An arginine sits in an exposed loop of the target, flanked by a proline and a phenylalanine, so that a positive charge lies right beside a patch of nonpolar rings. The target is a Kazal-like domain-containing protein from marsupials (Metatheria), and the binder is a nanobody.

Target sequence: MMKSAILAFLALATSTWAFSDDNQAKVSQVKGTKINCSKYSMVQDNGLLCPRFFDPLCGSDGNDYSNECMLCASNLEKKQNIRKLHDGKCVQCPKEEQPLCTLELRLHCASDGIAYSNKCTFCNAVVKSRNRLTLKNYGAC

Starting nanobody: EVQLVESGGGLVQAGESLRLSCAASGSLPGVFAMGWYRQPPGKQREGVAAILSNGNTFYAESVKGRFAISKANAKNTVYLQMNSLRPEDTAVYYCKVEKRRDDYWGQGTQVTVSS

Computed backbone of the complex, before any changes:
């Protein structure tokens, strides 16, 4: 197996959208963090062999991934550069503010540094921000 | 075709430690992940920790910092060190091995943590 071919493939998979020069920096107010996929380099049968251990995360494409390896496998298979927004499943917010929120306590730490009390209060803030506010993590900030 | 035997379970007090072992035998080439799952009383089985053949590890959020998974390749054995045990850690603990698309499970070992 040619080392140069494998390295070129891995380099393209790991660096395409992570390359920041001045021209790409203007376009890449890129949300989320790049995942180090090189630790999942078990490429057999046309893709990564991922454990079925459930440790979900939210991708920058808005999709849930069952674990980090699965996000890496999707990037490799589809030749994409999806980044990690946060641990845990993505939050689906309605388009409009809800007038009444439940009293359920499940903290949502947002990109403004505020821990909203639950999904409803977090999503109202997202709507008010015209979808600029994002989730950093579940739980306290 | 892979056989798994768990051991090390028992009754302990909250705050104490316990170490589980899972010995694998049979047709082992192709195994790429080993791990521990648990089934608390009246609840569904849930993942606890996993270790890949290259040494990378995964942990459930509820056990991070308290449990540590490791393996001894020469013995085909995976270990789960469980520290600072809590009553909610009470469960039957199962070893799991992933070989390509196949899952192999052990018989389970009971861990009971009294307050």
């Amino acid at each position: 197996m040619m080392k140069s071919a494998i390295l070129a493939f891995l380099a393209l998979a790991t660096s395409t959208w992570a390359f920041s020069d001045d021209n790409q920096a203007k376009v890449s107010q890129v949300k989320g963090t790049k995942i180090n996929c090189s630790k999942y380099s078990m490429v057999q049968d046309n893709g990564l062999l991922c454990p079925r251990f459930f440790d979900p995360l939210c991708g920058s494409d808005g999709n849930d991934y069952s674990n980090e390896c699965m996000l890496c496998a999707s990037n490799l298979e589809k030749k994409q550069n999806i980044r990690k927004l946060h641990d845990g499943k993505c939050v689906q917010c309605p388009k409009e503010e809800q007038p009444l929120c439940t009293l359920e306590l499940r903290l949502h730490c947002a990109s403004d540094g505020i821990a909203y009390s639950n999904k409803c209060t977090f999503c109202n803030a997202v709507v008010k921000s015209r979808n600029r506010l994002t989730l950093k993590n579940y739980g306290a900030c | 075709e892979v056989q798994l035997v768990e051991s090390g379970g028992g009754l302990v007090q909250a705050g104490e430690s316990l170490r589980l072992s899972c010995a694998a035998s049979g047709s082992l080439p192709g195994v790429f992940a080993m791990g521990w799952y648990r089934q608390p009383p009246g609840k569904q089985r849930e993942g606890v920790a996993a270790i890949l053949s290259n040494g990378n590890t995964f942990y459930a959020e509820s056990v991070k910092g308290r449990f540590a998974i490791s393996k001894a390749n020469a013995k085909n054995t995976v270990y789960l060190q469980m520290n600072s045990l809590r009553p909610e850690d009470t469960a039957v603990y199962y070893c799991k091995v992933e070989k390509r698309r196949d899952d192999y499970w052990g018989q389970g070992t009971q861990v009971t943590v009294s307050s």

Residues are numbered sequentially along each chain, with no antibody numbering scheme. Every structure and effect on binding here is computed, and none has been tested at the bench.

Each design modifies the running best, initially the starting nanobody. The first makes Glu98→Asp in CDR3, where the glutamate lies against the target's Pro51 and Arg52, forming a salt bridge with the arginine and a hydrogen bond to its backbone. Placed in the running best, the substitution shifts predicted binding sharply for the worse. No reliable pose emerges. Aspartate keeps the charge but is one carbon shorter, which suggests that reach matters here.

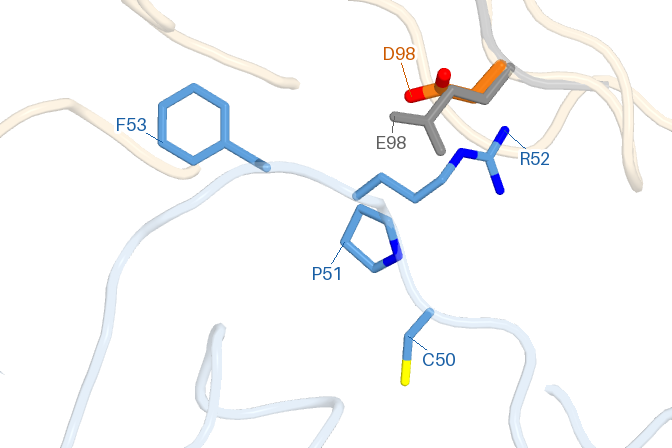
Glu98→Asp is laid onto the earlier pose, with the old side chain gray, the new one orange, and target residues including Pro51 and Arg52 blue. The close-ups each come from a single predicted structure, whose polar contacts are dashed; the text follows the consensus of the predictions, so the two can differ.

Phe32→Lys replaces a CDR1 ring that rests on the target's Met42, Leu49, Cys50 and Pro51. The variant's predicted affinity falls steeply. Its placement is uncertain, but a charged amine is probably a poor match for this nonpolar surface.

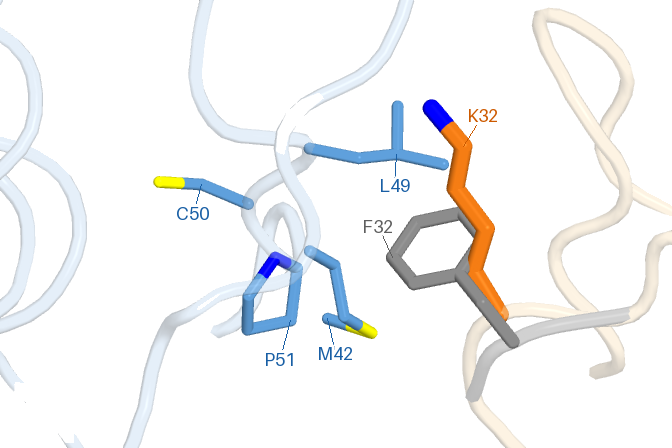
Phe32→Lys is overlaid on the earlier pose beside the target's Met42, Leu49, Cys50 and Pro51.

The next design combines Ala50→Gly, Phe58→Tyr and Tyr59→Phe in CDR2. Ala50 touches the target's Phe53, Phe58 nestles among the target's Tyr40, Pro51, Phe53 and Asn67, and Tyr59 only grazes the target's Phe53 and Asp55. With these substitutions, the target is expected to be engaged less well than by the running best. Gly50 has no steady contact, Tyr58 keeps only Pro51 and Phe53, and Phe59 stays peripheral. Thinner packing is a plausible cause, though no single substitution can be blamed.

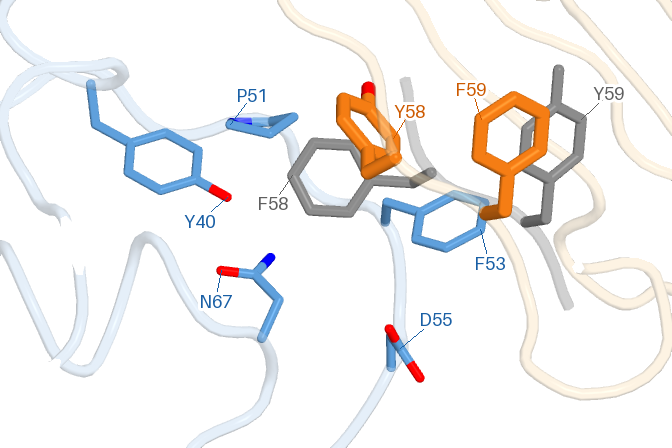
Phe58→Tyr and Tyr59→Phe appear with the target's Tyr40, Pro51, Phe53, Asp55 and Asn67.

Phe32→Val puts a small, branched side chain where the ring meets the target's Met42 and its Leu49 to Pro51 stretch. In the running best, it shifts modelled binding unfavorably. There is no dependable pose to inspect, but valine may simply be too short to cover the patch, despite being nonpolar.

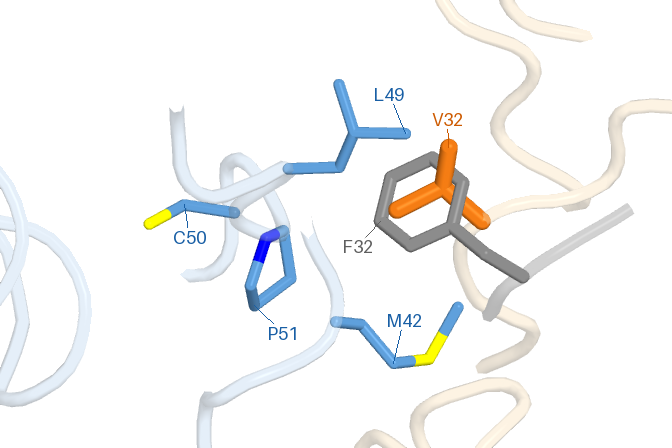
Phe32→Val is shown near the target's Met42, Leu49, Cys50 and Pro51.

Asp103→Gly changes a CDR3 residue that forms a salt bridge with the target's Arg52. Computed affinity drops a long way, and the complex has no well-defined arrangement. Losing the charge pair is the likely reason, although glycine could also loosen the loop.

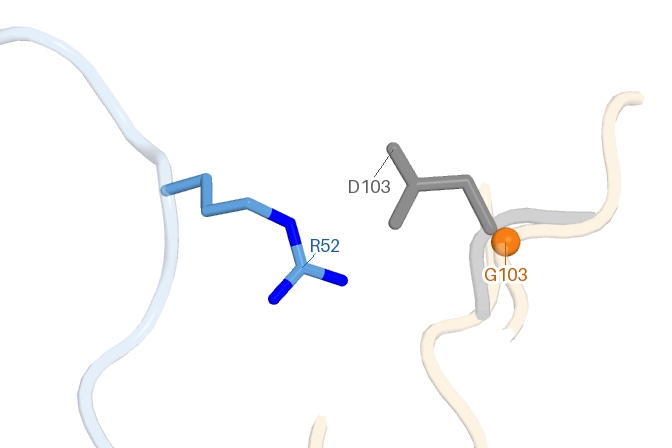
Asp103→Gly is superimposed on the earlier pose next to the target's Arg52.

Ser53→Val alters a CDR2 residue that just brushes the target's Met42. With valine in place, the target is predicted to be engaged better, and this design becomes the running best. Val53 itself makes no steady contact. Over in CDR3, however, Lys99 gains a backbone hydrogen bond to the target's Arg52, and Arg100 settles against the target's Leu49. The benefit may be indirect, arising from how the loops sit.

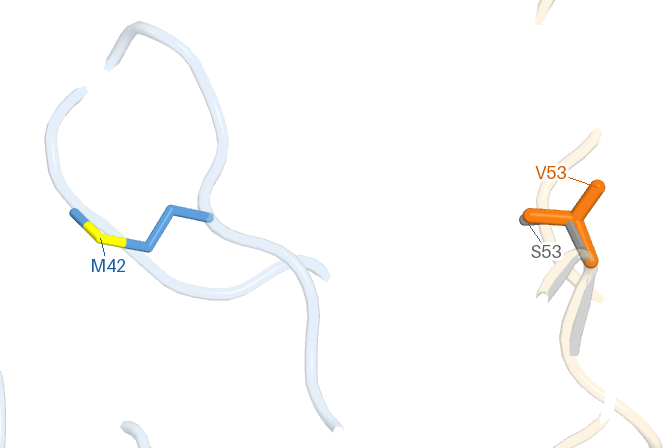
Ser53→Val is shown with the target's Met42.

Phe32→Trp, Ala33→Lys and Phe58→Leu arrive together. Phe32 now lies on the target's Leu49, Cys50 and Pro51, its neighbor Ala33 skims that proline, and Phe58 meets the target's Tyr40, Pro51, Phe53 and Asn67. Added to the running best, the set makes predicted binding much weaker. The nanobody cannot be placed with confidence. Resizing both aromatic side chains while adding a charge nearby may spoil the fit around the proline, but the effects cannot be separated.

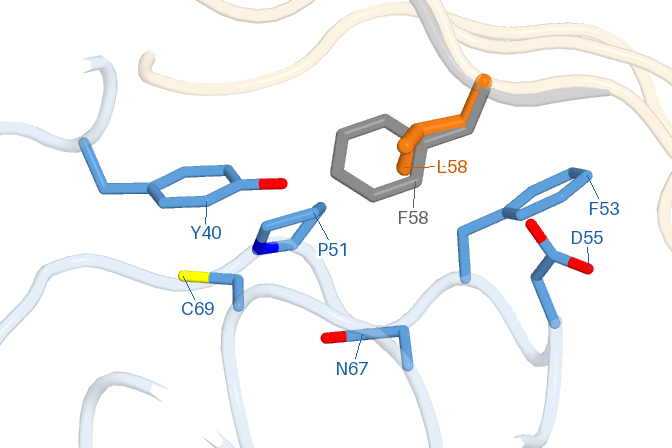
Phe58→Leu is laid onto the earlier pose among target residues including Tyr40, Pro51, Phe53 and Asn67.

Another design spans the CDRs with Leu28→Ile, Asn54→Ser and Arg101→Tyr. Leu28 has no steady partner, Asn54 hydrogen-bonds to the backbone of the target's Lys39, and Arg101 lightly touches the target's Arg52. The variant's predicted affinity increases, and all three substitutions are carried forward. Ile28 and Tyr101 make no lasting contact and Ser54 only grazes Lys39, while the binder's Arg100 gains packing against the target's Val43. Removing a positive charge near Arg52 might help, but the contacts do not settle the cause.

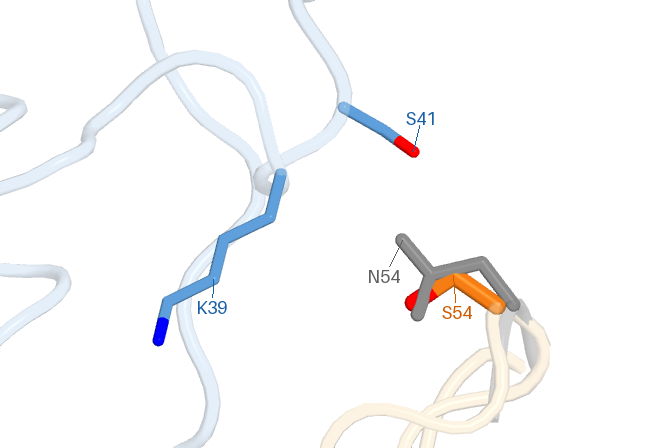
Asn54→Ser appears beside the target's Lys39 and Ser41.

Phe58→Gly removes the binder side chain lying among the target's Tyr40, Pro51, Phe53 and Asn67. With glycine there, modelled engagement is far poorer than for the running best. No convincing pose is found, presumably because nothing fills the space the ring occupied.

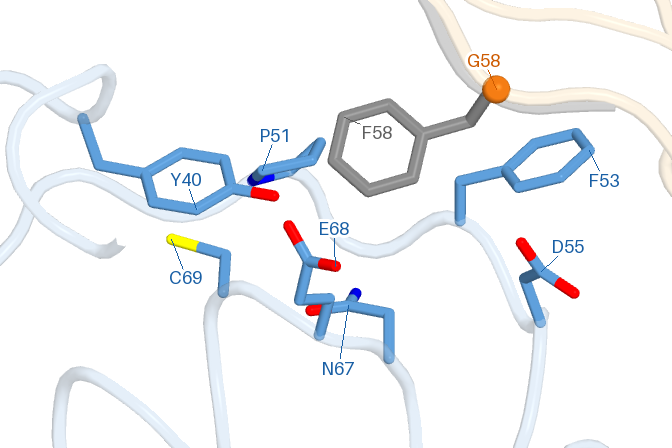
Phe58→Gly is overlaid on the earlier pose with target residues including Tyr40, Pro51, Phe53 and Asn67.

Phe32→Trp is next combined with Arg100→Asn and Asp102→His. Phe32 covers the target's Leu49 to Pro51 stretch. Arg100 leans on the target's Val43 and Leu49 and makes a backbone hydrogen bond to the target's Arg52, which the binder's Asp102 only brushes. In the running best, these substitutions shift computed binding strongly downward. The pose is unresolved, so the cause is unclear, though both Phe32 and Arg100 had touched Leu49 and packing there may suffer.

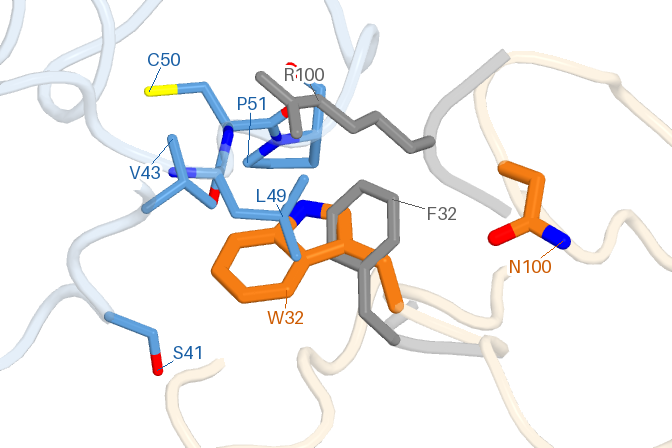
Phe32→Trp and Arg100→Asn are set on the earlier pose near the target's Val43, Leu49, Cys50 and Pro51.

Phe58→Lys puts a long, charged chain in place of the ring that meets the target's Tyr40, Pro51, Phe53 and Asn67. Expected affinity decreases greatly, with no trustworthy pose. Taken with the glycine result, this suggests that the site needs nonpolar bulk, which length alone does not supply.

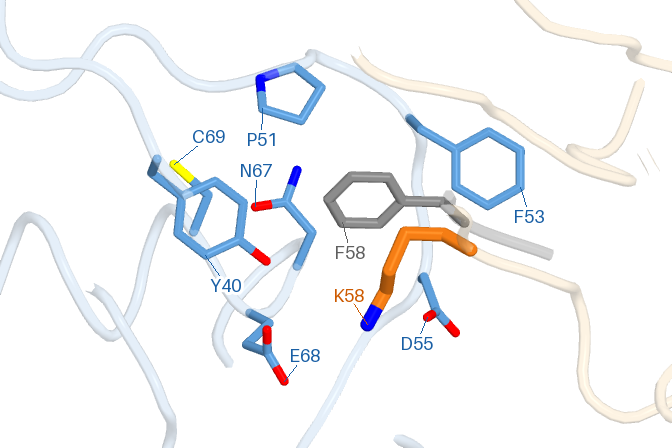
Phe58→Lys is shown among target residues including Tyr40, Pro51, Phe53 and Asn67.

Leu52→Ile, Tyr59→Phe and Glu98→Trp form the next design. The binder's Leu52 rests on the target's Tyr40 and Pro51, Tyr59 skirts the target's Phe53 and Asp55, and Glu98 touches the target's Pro51 while pairing with its Arg52. With these in place, the target is predicted to be engaged much less well. The new contacts cannot be read reliably. Trp98 is a natural suspect, since even aspartate was poorly tolerated there, but its effect is not isolated.

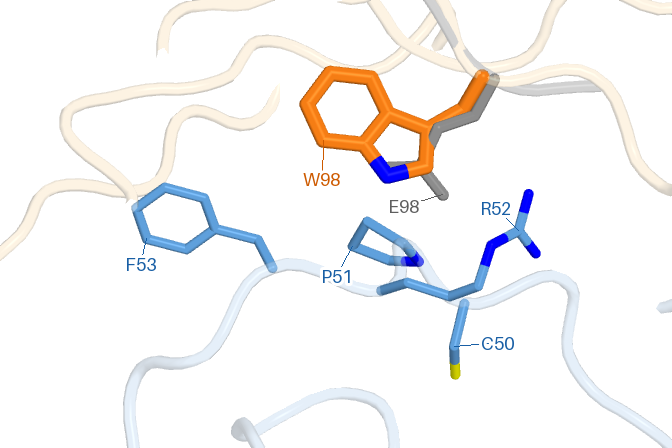
Glu98→Trp is superimposed on the earlier pose beside the target's Cys50, Pro51, Arg52 and Phe53.

Phe32→Trp also appears alongside Ser54→Asn and Asn56→Phe. Phe32 sits on the target's Leu49, Cys50 and Pro51, while in CDR2 Ser54 grazes the target's Lys39 and Asn56 lies against it. Placed in the running best, the combination shifts predicted binding unfavorably. Asn54 regains its hydrogen bond to the Lys39 backbone, and Phe56 reaches the target's Lys39 and Tyr40. However, Trp32 keeps only Leu49, and the binder's Arg100 loses the target's Val43. Those losses may outweigh the gains.

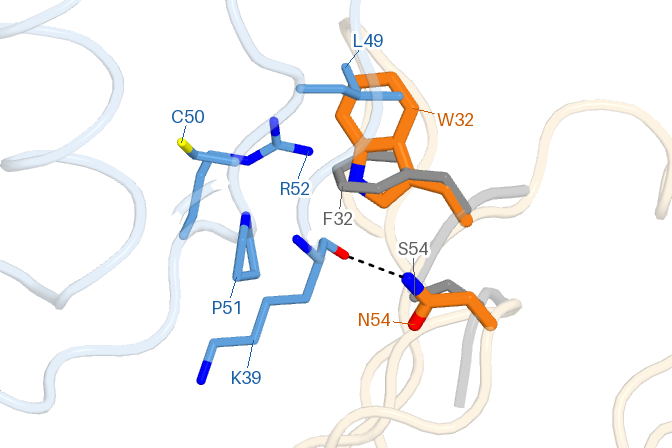
Phe32→Trp and Ser54→Asn appear with the target's Lys39, Leu49, Cys50, Pro51 and Arg52.

Asn56→Val changes only the CDR2 residue lying against the target's Lys39. The variant's computed affinity rises, making it the running best. Val56 keeps that contact and adds the target's Tyr40. A compact nonpolar group probably suits the lysine's hydrocarbon stem and the neighboring ring better than an amide does.

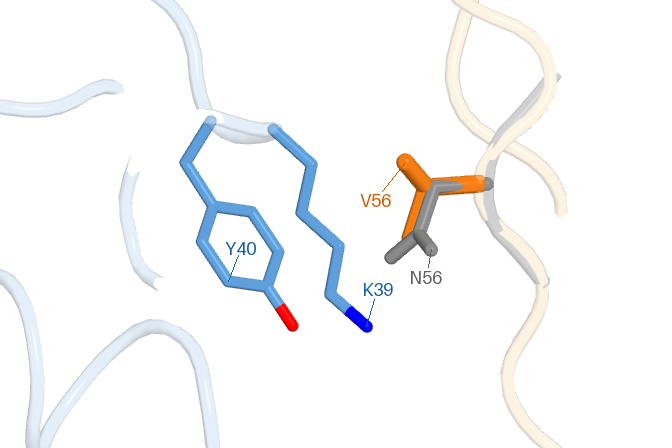
Asn56→Val is shown beside the target's Lys39 and Tyr40.

Leu52→Phe enlarges the binder residue resting on the target's Tyr40 and Pro51. With phenylalanine in place, predicted engagement is far worse than for the running best. The ring keeps both partners and even adds the target's Met42, so the contacts do not explain the drop. Crowding is one possibility.

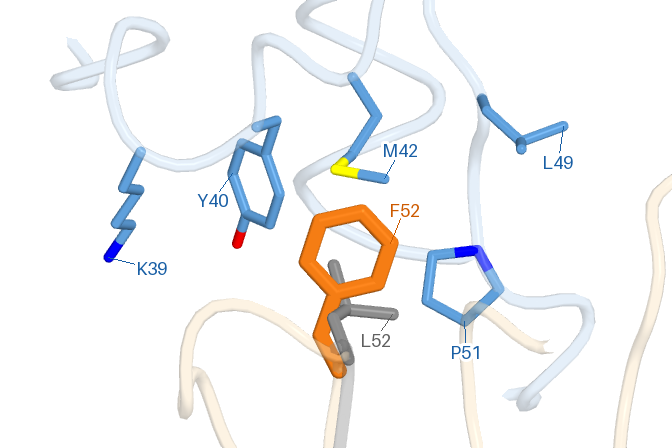
Leu52→Phe appears with target residues including Tyr40, Met42 and Pro51.

The best design overall carries Leu28→Ile, Ser53→Val, Asn54→Ser, Asn56→Val and Arg101→Tyr. It has a confidently modelled interface and is predicted to bind far better than the starting nanobody.

Final sequence: EVQLVESGGGLVQAGESLRLSCAASGSIPGVFAMGWYRQPPGKQREGVAAILVSGVTFYAESVKGRFAISKANAKNTVYLQMNSLRPEDTAVYYCKVEKRYDDYWGQGTQVTVSS

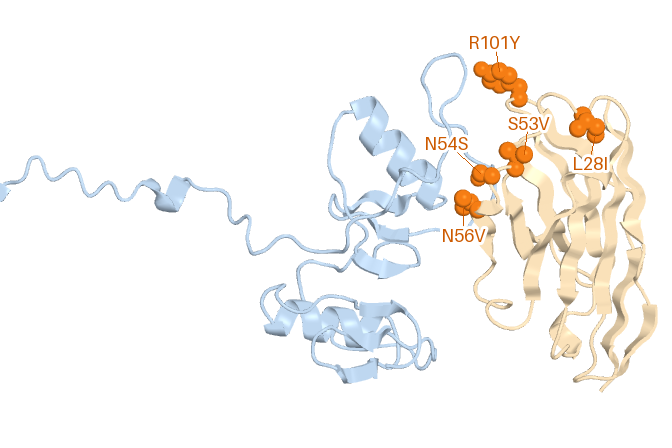
The whole final complex shows the target in pale blue and the binder in pale orange, with side chains that differ from the start as orange spheres.

The predictions favor a binder that surrounds the target's Arg52 with acidic side chains and hydrogen bonds. In CDR3, that means a full-length glutamate at 98 and an aspartate at 103 for salt bridges, supported by backbone hydrogen bonds from Lys99, Arg100 and Asp102. In the final model, Arg100 also lies across the target's Val43 and Leu49 and pairs with its Asp45.

Around the target's Tyr40, Pro51 and Phe53, the predictions favor nonpolar binder side chains of the appropriate size: phenylalanine at 32 and 58, leucine at 52 and valine at 56, with alanine retained at 50. They argue against shortening the acid at 98 or removing the one at 103, putting lysine or a small residue in place of either phenylalanine, and enlarging Leu52 to a ring. Tryptophan at 32 fares poorly too, though it appears only in combinations. The predicted gains come from keeping this core intact and adjusting the residues around its edge.